# Minibinder design against the putative serine protease HhoA

The target is the putative serine protease HhoA from Nitrososphaerota.

Target sequence: MVKDQLLRIFPVQGVGSGIIIDKKGYILTNNHVIEKSNKLKVTTTDGNIYEGAVVGTDKHTDLAIIKIDSKDALSAAELGNSDQLKIGQIVIAIGNPFGLDGGPSVTAGIISSLSRRLQFENGIMELIQTDASINPGNSGGPLVNTKAEVIGINTAKMPYAQGIGFAVPINVAKTIIDELIRNGRVTNRPWIGIFAIKIDKELASSYRLPSIQGALIAEIQLDSPAYTADLRKGDIIESIDGITIVDPVQISSYIRKLSIRDKIIVKINRYGKIIEKEIVLMPFPTSIN

Starting binder sequence: MSELFEAYVRRRARRLGISPEEMRRRVRRAMRRDPRPPDAALIDDDGNIYLEYPDRTIVERRP

Predicted complex (target, then binder):
Amino acid sequence: MVKDQLLRIFPVQGVGSGIIIDKKGYILTNNHVIEKSNKLKVTTTDGNIYEGAVVGTDKHTDLAIIKIDSKDALSAAELGNSDQLKIGQIVIAIGNPFGLDGGPSVTAGIISSLSRRLQFENGIMELIQTDASINPGNSGGPLVNTKAEVIGINTAKMPYAQGIGFAVPINVAKTIIDELIRNGRVTNRPWIGIFAIKIDKELASSYRLPSIQGALIAEIQLDSPAYTADLRKGDIIESIDGITIVDPVQISSYIRKLSIRDKIIVKINRYGKIIEKEIVLMPFPTSIN
Amino acid sequence: MSELFEAYVRRRARRLGISPEEMRRRVRRAMRRDPRPPDAALIDDDGNIYLEYPDRTIVERRP
């Protein structure tokens, strides 16, 4: 077993930690850790201090990328796969809240929930829940598995009850890292172009729907992936890629984890007939056309 | 709003004891917060309105 130097975590001006994601000096942290700073100081666990520059931010995920120009060799963290997490799995939260004072902060716990929906100022996020202590000192730092792979980014953005901490799934970060580096912001969210509502028994009865559950398509956006795939108003989405859909929010949650040009298989109920449609995801429009 | 969504809004309003016009006003207020088309809408049992977008969720809470 080889432990790399994933513990080379820096405190930014103010409170927080970060993750070195490559040897070029790109660092992943929370947006809220850096959002009020024009200049950043980055301290590595070996005591070096660098000036950091904000490269990109995303308020929706509360993630940010910082760049340092290190004269010394940097060790990048190994990124894991947050889609393989299991409830009860052991995890370790790591931070470097004050750089030179006392070394890294380490707390341990388990995965308590794979996907907890929490309200932020910009909407609702789906987060990993853990009983590992998450606090301002390790916010922006890694949540790792027992193989020392990063599976989440610790976030202390909101008040917490005792024994309840949260992290952004690493797979969410993976979907936006390149775009944050390239564009400074996330501009290309995957999208299929439906507007769906939840079916309940009363709605199904009133409109004589062929199913009592699922996501009922109320609108199809012109020239969207759904339009191209011949989805229609009135179709009921029963599954996507084998995942049963009972609530249209499940559709949004699933698609957020995918990439533009990914293909999905949608199983729809159209007037009692089950039809499978392949949909190729496209970028969400930045404006109404 | 589409005919199906209008029907959904009316049914949720009546089940919650809220006038359909008041619920429509709340939904329209939530929709004005982002001009882009949402992917989904949900009105929960407490009367909160959720509009799902690929990059955000808008919540209009019952006062």

All structures and binding effects here are computed predictions, not measurements.

## Candidate 1: R11->Y and A41->F

Binder R11, in helix 1, lies against target E202 and L203 and hydrogen-bonds to S206. Binder A41, in strand 1, touches target F195 and shares a backbone hydrogen bond with target A196.

With R11->Y and A41->F in place, predicted binding is weaker than for the starting design, which remains the running best. The candidate has no reliable bound structure. Either new ring might crowd its site, but their effects cannot be separated.

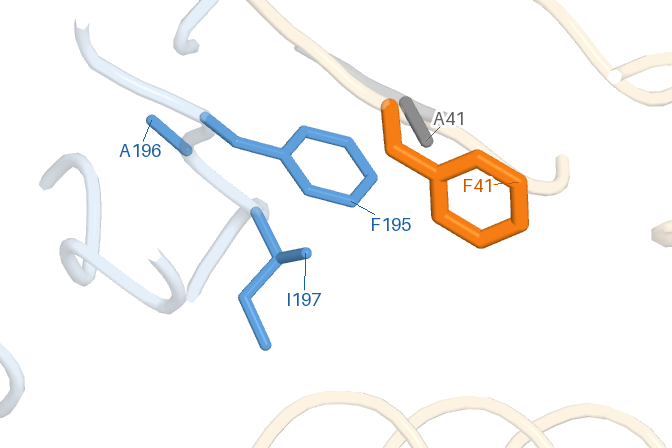
Binder A41->F beside target F195, A196 and I197, with the old side chain gray, the new one orange and target residues blue. Throughout, dashed lines are the polar contacts of just the one model drawn; a bond that most other predictions lack is treated as absent in the text.

## Candidate 2: T57->Q

Binder T57, in strand 3, rests on target G123 and I124 and hydrogen-bonds to R256.

T57->Q yields a binder predicted to be tighter than the running best, and it is carried forward. Glutamine keeps only the contact with target I124, and binder Y53 loses its backbone hydrogen bond to target R256. These contacts do not explain the gain.

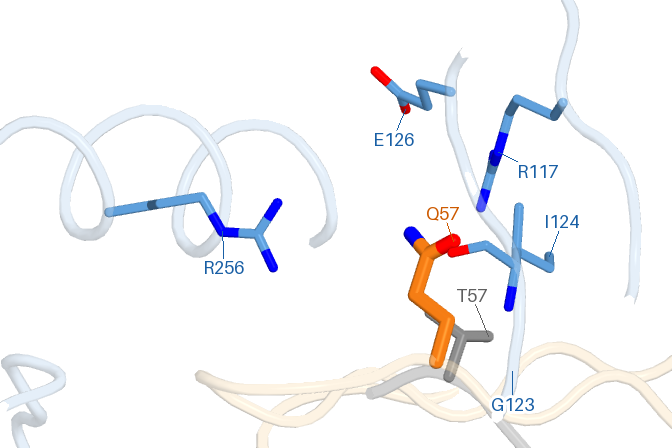
Binder T57->Q near target G123, I124 and R256.

## Candidate 3: F5->V and R33->M

Binder F5, in helix 1, sits against target F195 and I197. Binder R33, in helix 2, has no consistent contact with the target.

The model estimates that F5->V with R33->M greatly diminishes binding, so neither is kept. V5 reaches target F195 but not I197, and M33 still finds no steady partner. Binder M31 and Y53 gain contacts with target F195 and F284, respectively. Shrinking the hydrophobic side chain at position 5 is the likelier cause, though it is not isolated.

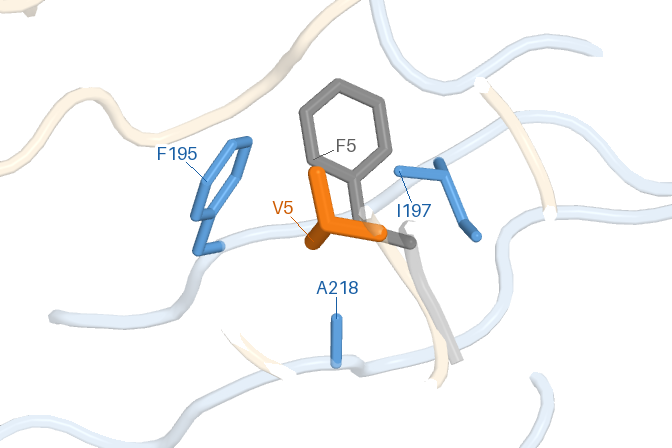
Binder F5->V near target F195, I197 and A218.

## Candidate 4: E3->I, P38->E and D55->L

Binder E3, in helix 1, grazes target Y207. The binder's loop residues P38 and D55 touch target F195 and F284, respectively.

In silico, affinity with E3->I, P38->E and D55->L declines sharply relative to the running best, which stands. No dependable binding arrangement emerges. Trading a rigid proline for a charge beside target F195 is plausibly costly, but any of the three changes could contribute.

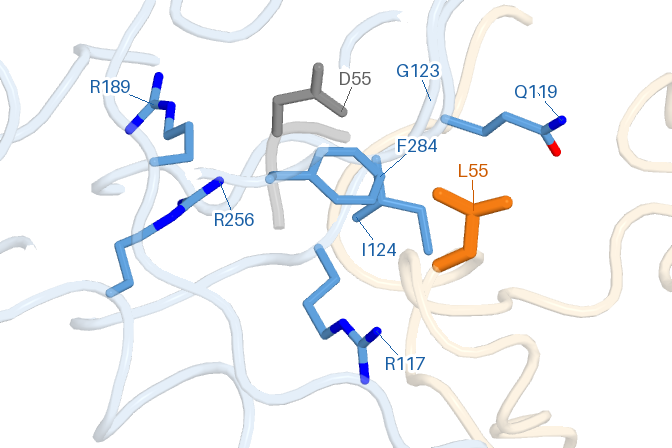
Binder D55->L, overlaid on the earlier design's pose, near target R189, R256 and F284.

## Candidate 5: A40->G

Binder A40, in strand 1, contacts target P248. A40->G removes its methyl group.

This candidate's affinity is estimated to be far lower than that of the running best, so alanine stays. The model cannot place the binder with confidence. Glycine allows more backbone freedom, which this particular sequence may tolerate poorly.

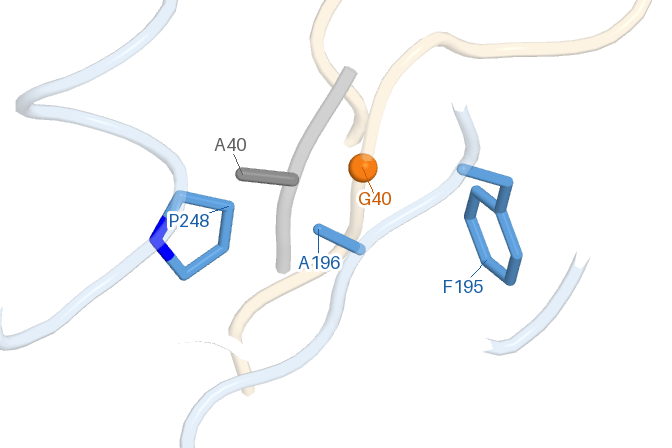
Binder A40->G near target F195, A196 and P248.

## Candidate 6: S2->T, A7->L and R11->H

Binder S2, in the opening loop, touches target E219 and makes a backbone hydrogen bond to it. In helix 1, binder A7 meets target Y207, and binder R11 hydrogen-bonds to target S206.

Predicted affinity after S2->T, A7->L and R11->H is improved, and all three enter the running best. T2 and L7 still touch target E219 and Y207, respectively. H11 hydrogen-bonds to target D200 and lies against D200, E202 and L203, while binder L4 loses target Y207 and L216. Leucine may cover the tyrosine ring better than alanine does, but no single change can be credited.

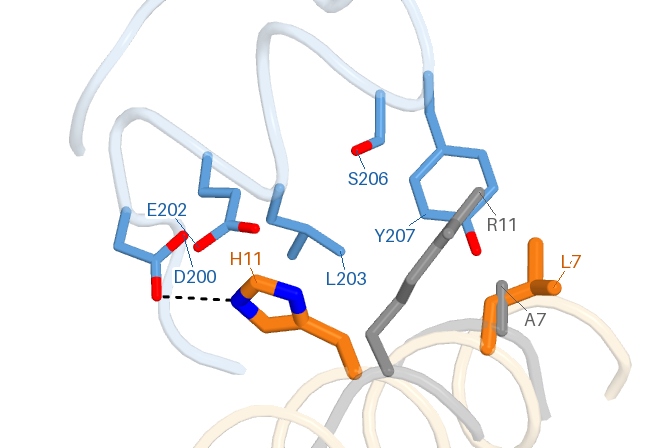
Binder R11->H and A7->L near target D200, E202, L203, S206 and Y207.

## Candidate 7: E52->D

Binder E52, in strand 2, leans on target V249. E52->D shortens the side chain and keeps its charge.

With this change in place, modelled binding is about the same as for the running best, which retains glutamate. D52 touches and hydrogen-bonds to target S252 instead, so one modest contact seems to replace another.

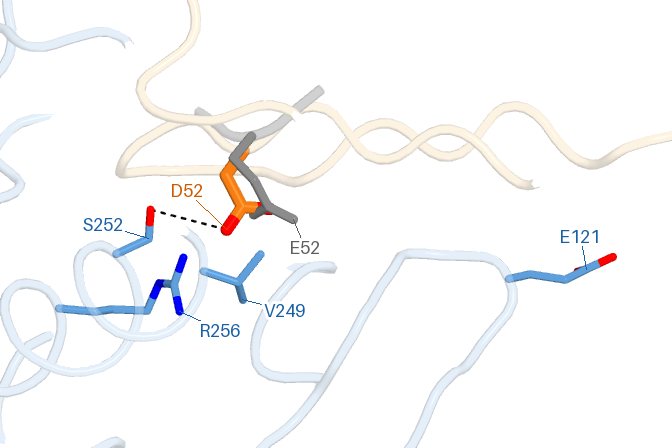
Binder E52->D near target V249, S252 and R256.

## Candidate 8: A40->G

Binder A40 still contacts target P248. This time, A40->G is made in a binder carrying T2, L7 and H11.

The resulting binder is predicted to be tighter than the running best and replaces it. G40 only brushes target F195, A196 and P248, while binder E52 gains a hydrogen bond to target S252. Glycine may let the strands settle differently against the target. The same change is strongly unfavorable in candidate 5, so its effect appears to depend on the changes at positions 2, 7 and 11, although the contacts do not show how.

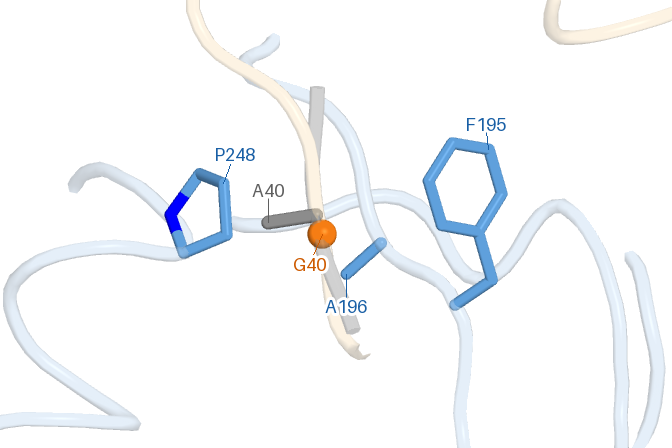
Binder A40->G beside target F195, A196 and P248.

## Candidate 9: H11->R and E52->F

Binder H11 contacts target D200, E202 and L203, with a hydrogen bond to D200. Binder E52 touches target V249 and S252, hydrogen-bonds to S252 and forms a salt bridge with R256.

The model estimates that H11->R with E52->F boosts binding, and both are carried forward. The restored R11 touches target E202 and hydrogen-bonds to S206. F52 lies on target V249 and S252 without the former polar bonds. Binder L4 regains target Y207 and L216, binder L7 adds target L203, and binder L42 loses target V249. A nonpolar ring may suit the surface around V249 better than an acid does, but the repacking of helix 1 could also account for the gain.

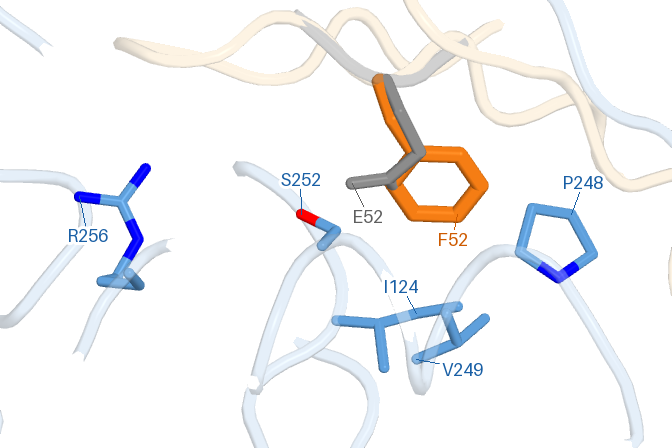
Binder E52->F near target V249, S252 and R256.

## Candidate 10: R15->N, P54->M and Q57->L

Binder R15, in helix 1, forms a salt bridge with target E202. Binder P54, in a loop, nestles against target R189, W191 and F284, with a backbone hydrogen bond to R256. Binder Q57 now touches target H60, G123 and I124 and hydrogen-bonds to the I124 backbone.

In silico, affinity with R15->N, P54->M and Q57->L falls far below that of the running best, and the changes are dropped. The bound structure is uncertain. The candidate gives up a charge, a loop-stiffening proline and a hydrogen-bonding amide, any of which might matter.

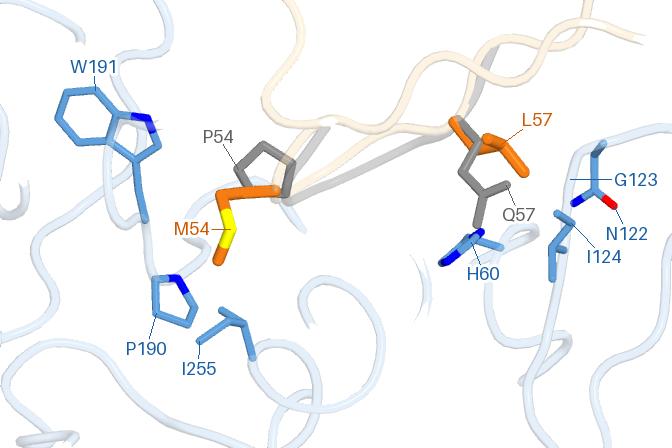
Binder P54->M and Q57->L, overlaid on the earlier design's pose, near target H60, G123, I124 and W191.

## Candidate 11: L7->A and F52->N

Binder L7 contacts target L203 and Y207, and binder F52 covers target V249 and S252.

Affinity with L7->A and F52->N is estimated to be much lower than that of the running best, so neither is kept. A7 reaches only target Y207, and N52 scarcely meets target V249 and S252. Contacts shift elsewhere too: binder D39 gains a hydrogen bond to target S252, while binder R12 loses a salt bridge with target D200. Both changes remove nonpolar surface, which probably underlies the loss.

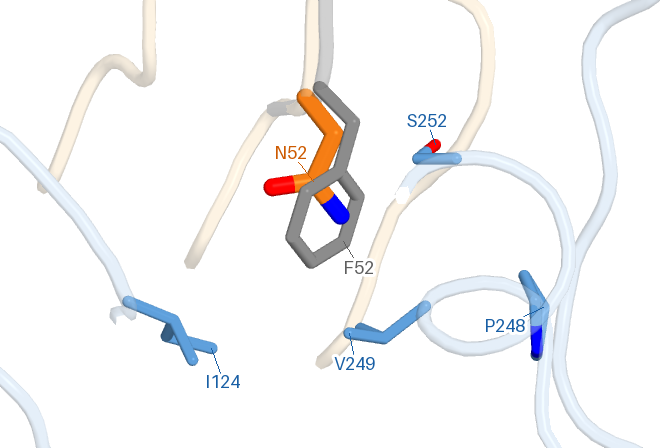
Binder F52->N near target I124, P248, V249 and S252.

## Candidate 12: Q57->Y

Binder Q57 sits among target H60, G123 and I124, hydrogen-bonded to the I124 backbone.

Computed affinity after Q57->Y is greatly reduced, and glutamine stays. Y57 touches target H60, I124 and V249 and hydrogen-bonds to S253 instead of I124. Binder F52 loses target S252, and binder R61 loses its hydrogen bond to the backbone of target F120. The bulky ring may make its new contacts at the expense of its neighbors' fit.

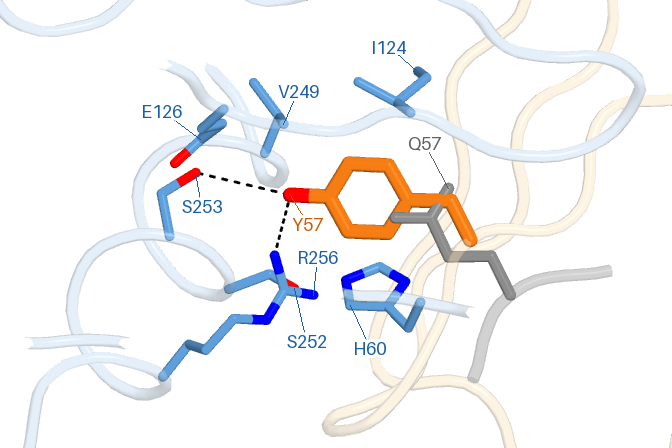
Binder Q57->Y near target H60, I124, V249 and S253.

## Candidate 13: F52->N

Binder F52 rests on target V249 and S252. Here F52->N is made alone, with binder L7 retained.

With this change in place, predicted binding is far weaker than for the running best, which stands. No trustworthy pose is found, but the result shows that this change suffices for a large loss without L7->A. A small polar amide probably cannot replace the ring's coverage of target V249.

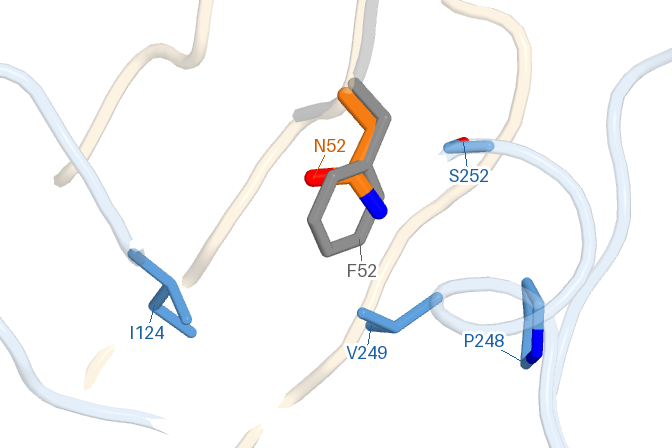
Binder F52->N beside target I124, P248, V249 and S252.

## Candidate 14: Y8->I

Binder Y8, in helix 1, lies against target I197.

Y8->I gives a binder predicted to be looser than the running best, so tyrosine stays. I8 keeps target I197 and adds L203. Binder T2 gains packing against target A218, and binder R11 gains a salt bridge with target E202. However, binder L4 loses target Y207, and binder L7 loses target L203. The disturbed leucine packing may outweigh the additions.

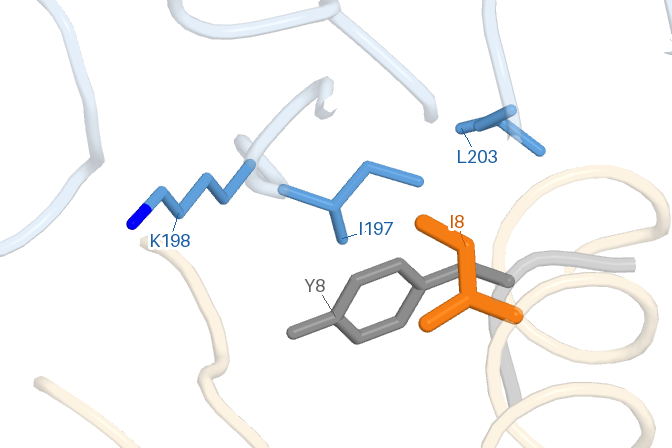
Binder Y8->I near target I197, K198 and L203.

## Candidate 15: T2->Y, Y8->I and A41->E

Binder T2 touches target E219 and hydrogen-bonds to the A218 backbone, and binder Y8 contacts target I197. Binder A41 meets target F195 and pairs its backbone with that of A196.

The model estimates that T2->Y, Y8->I and A41->E together severely diminish binding, and none is kept. The binder's placement is unresolved. Y8->I is unfavorable alone, and the larger loss here suggests an added cost, perhaps from placing a charge beside target F195.

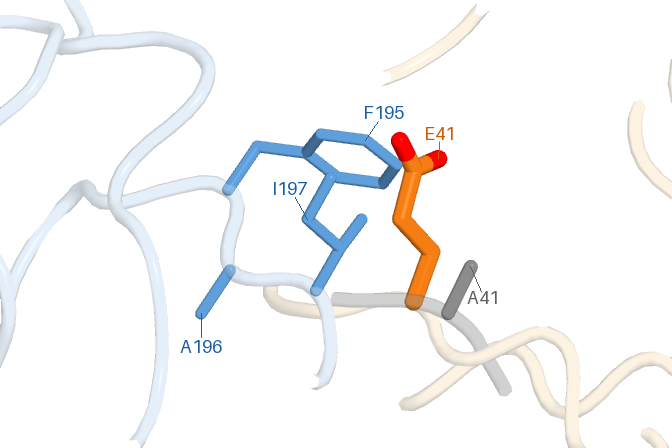
Binder A41->E, overlaid on the earlier design's pose, near target F195, A196 and I197.

## The final design: S2->T, A7->L, A40->G, E52->F and T57->Q

Candidate 9 is the overall best. It is predicted to bind far better than the starting design, and its interface is modelled with confidence.

Final binder sequence: MTELFELYVRRRARRLGISPEEMRRRVRRAMRRDPRPPDGALIDDDGNIYLFYPDRQIVERRP

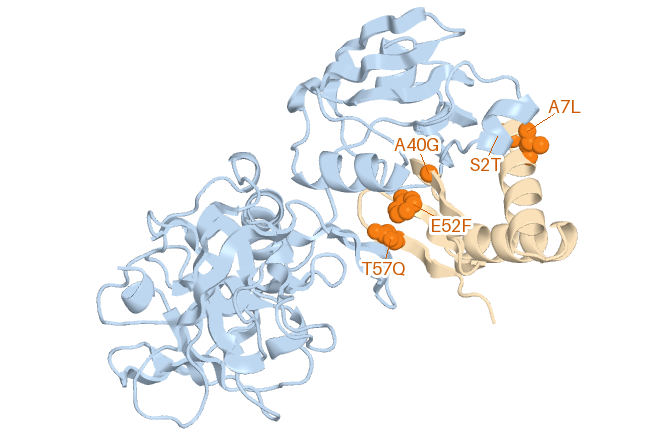
The final complex, with the target pale blue, the binder pale orange and side chains that differ from the start as orange spheres.

## What this target wants from a binder

The predictions favor a helix 1 face of sizable hydrophobic side chains: binder L4 and L7 around target Y207, and aromatic F5 and Y8 on target I197. Shrinking position 8 lowers predicted affinity, as do combinations that shrink 5 or 7. Alongside this face, binder R11 hydrogen-bonds to target S206, while binder R12 and R15 pair with target D200 and E202.

In strand 1, binder D39 and A41 bond to the backbone of target A196, and compact, nonpolar P38 and A41 meet target F195. Glutamate at either of those last two positions, or a ring at 41, appears only in unfavorable combinations and merits caution. Glycine at binder position 40 helps in one background and hurts in another, so it needs rechecking whenever the sequence changes.

The clearest predicted preferences are in strands 2 and 3. Binder position 52 favors a hydrophobic ring over target V249 and S252, and position 57 favors glutamine, which can reach the backbone of target I124. The predictions argue strongly against asparagine at 52 and tyrosine at 57.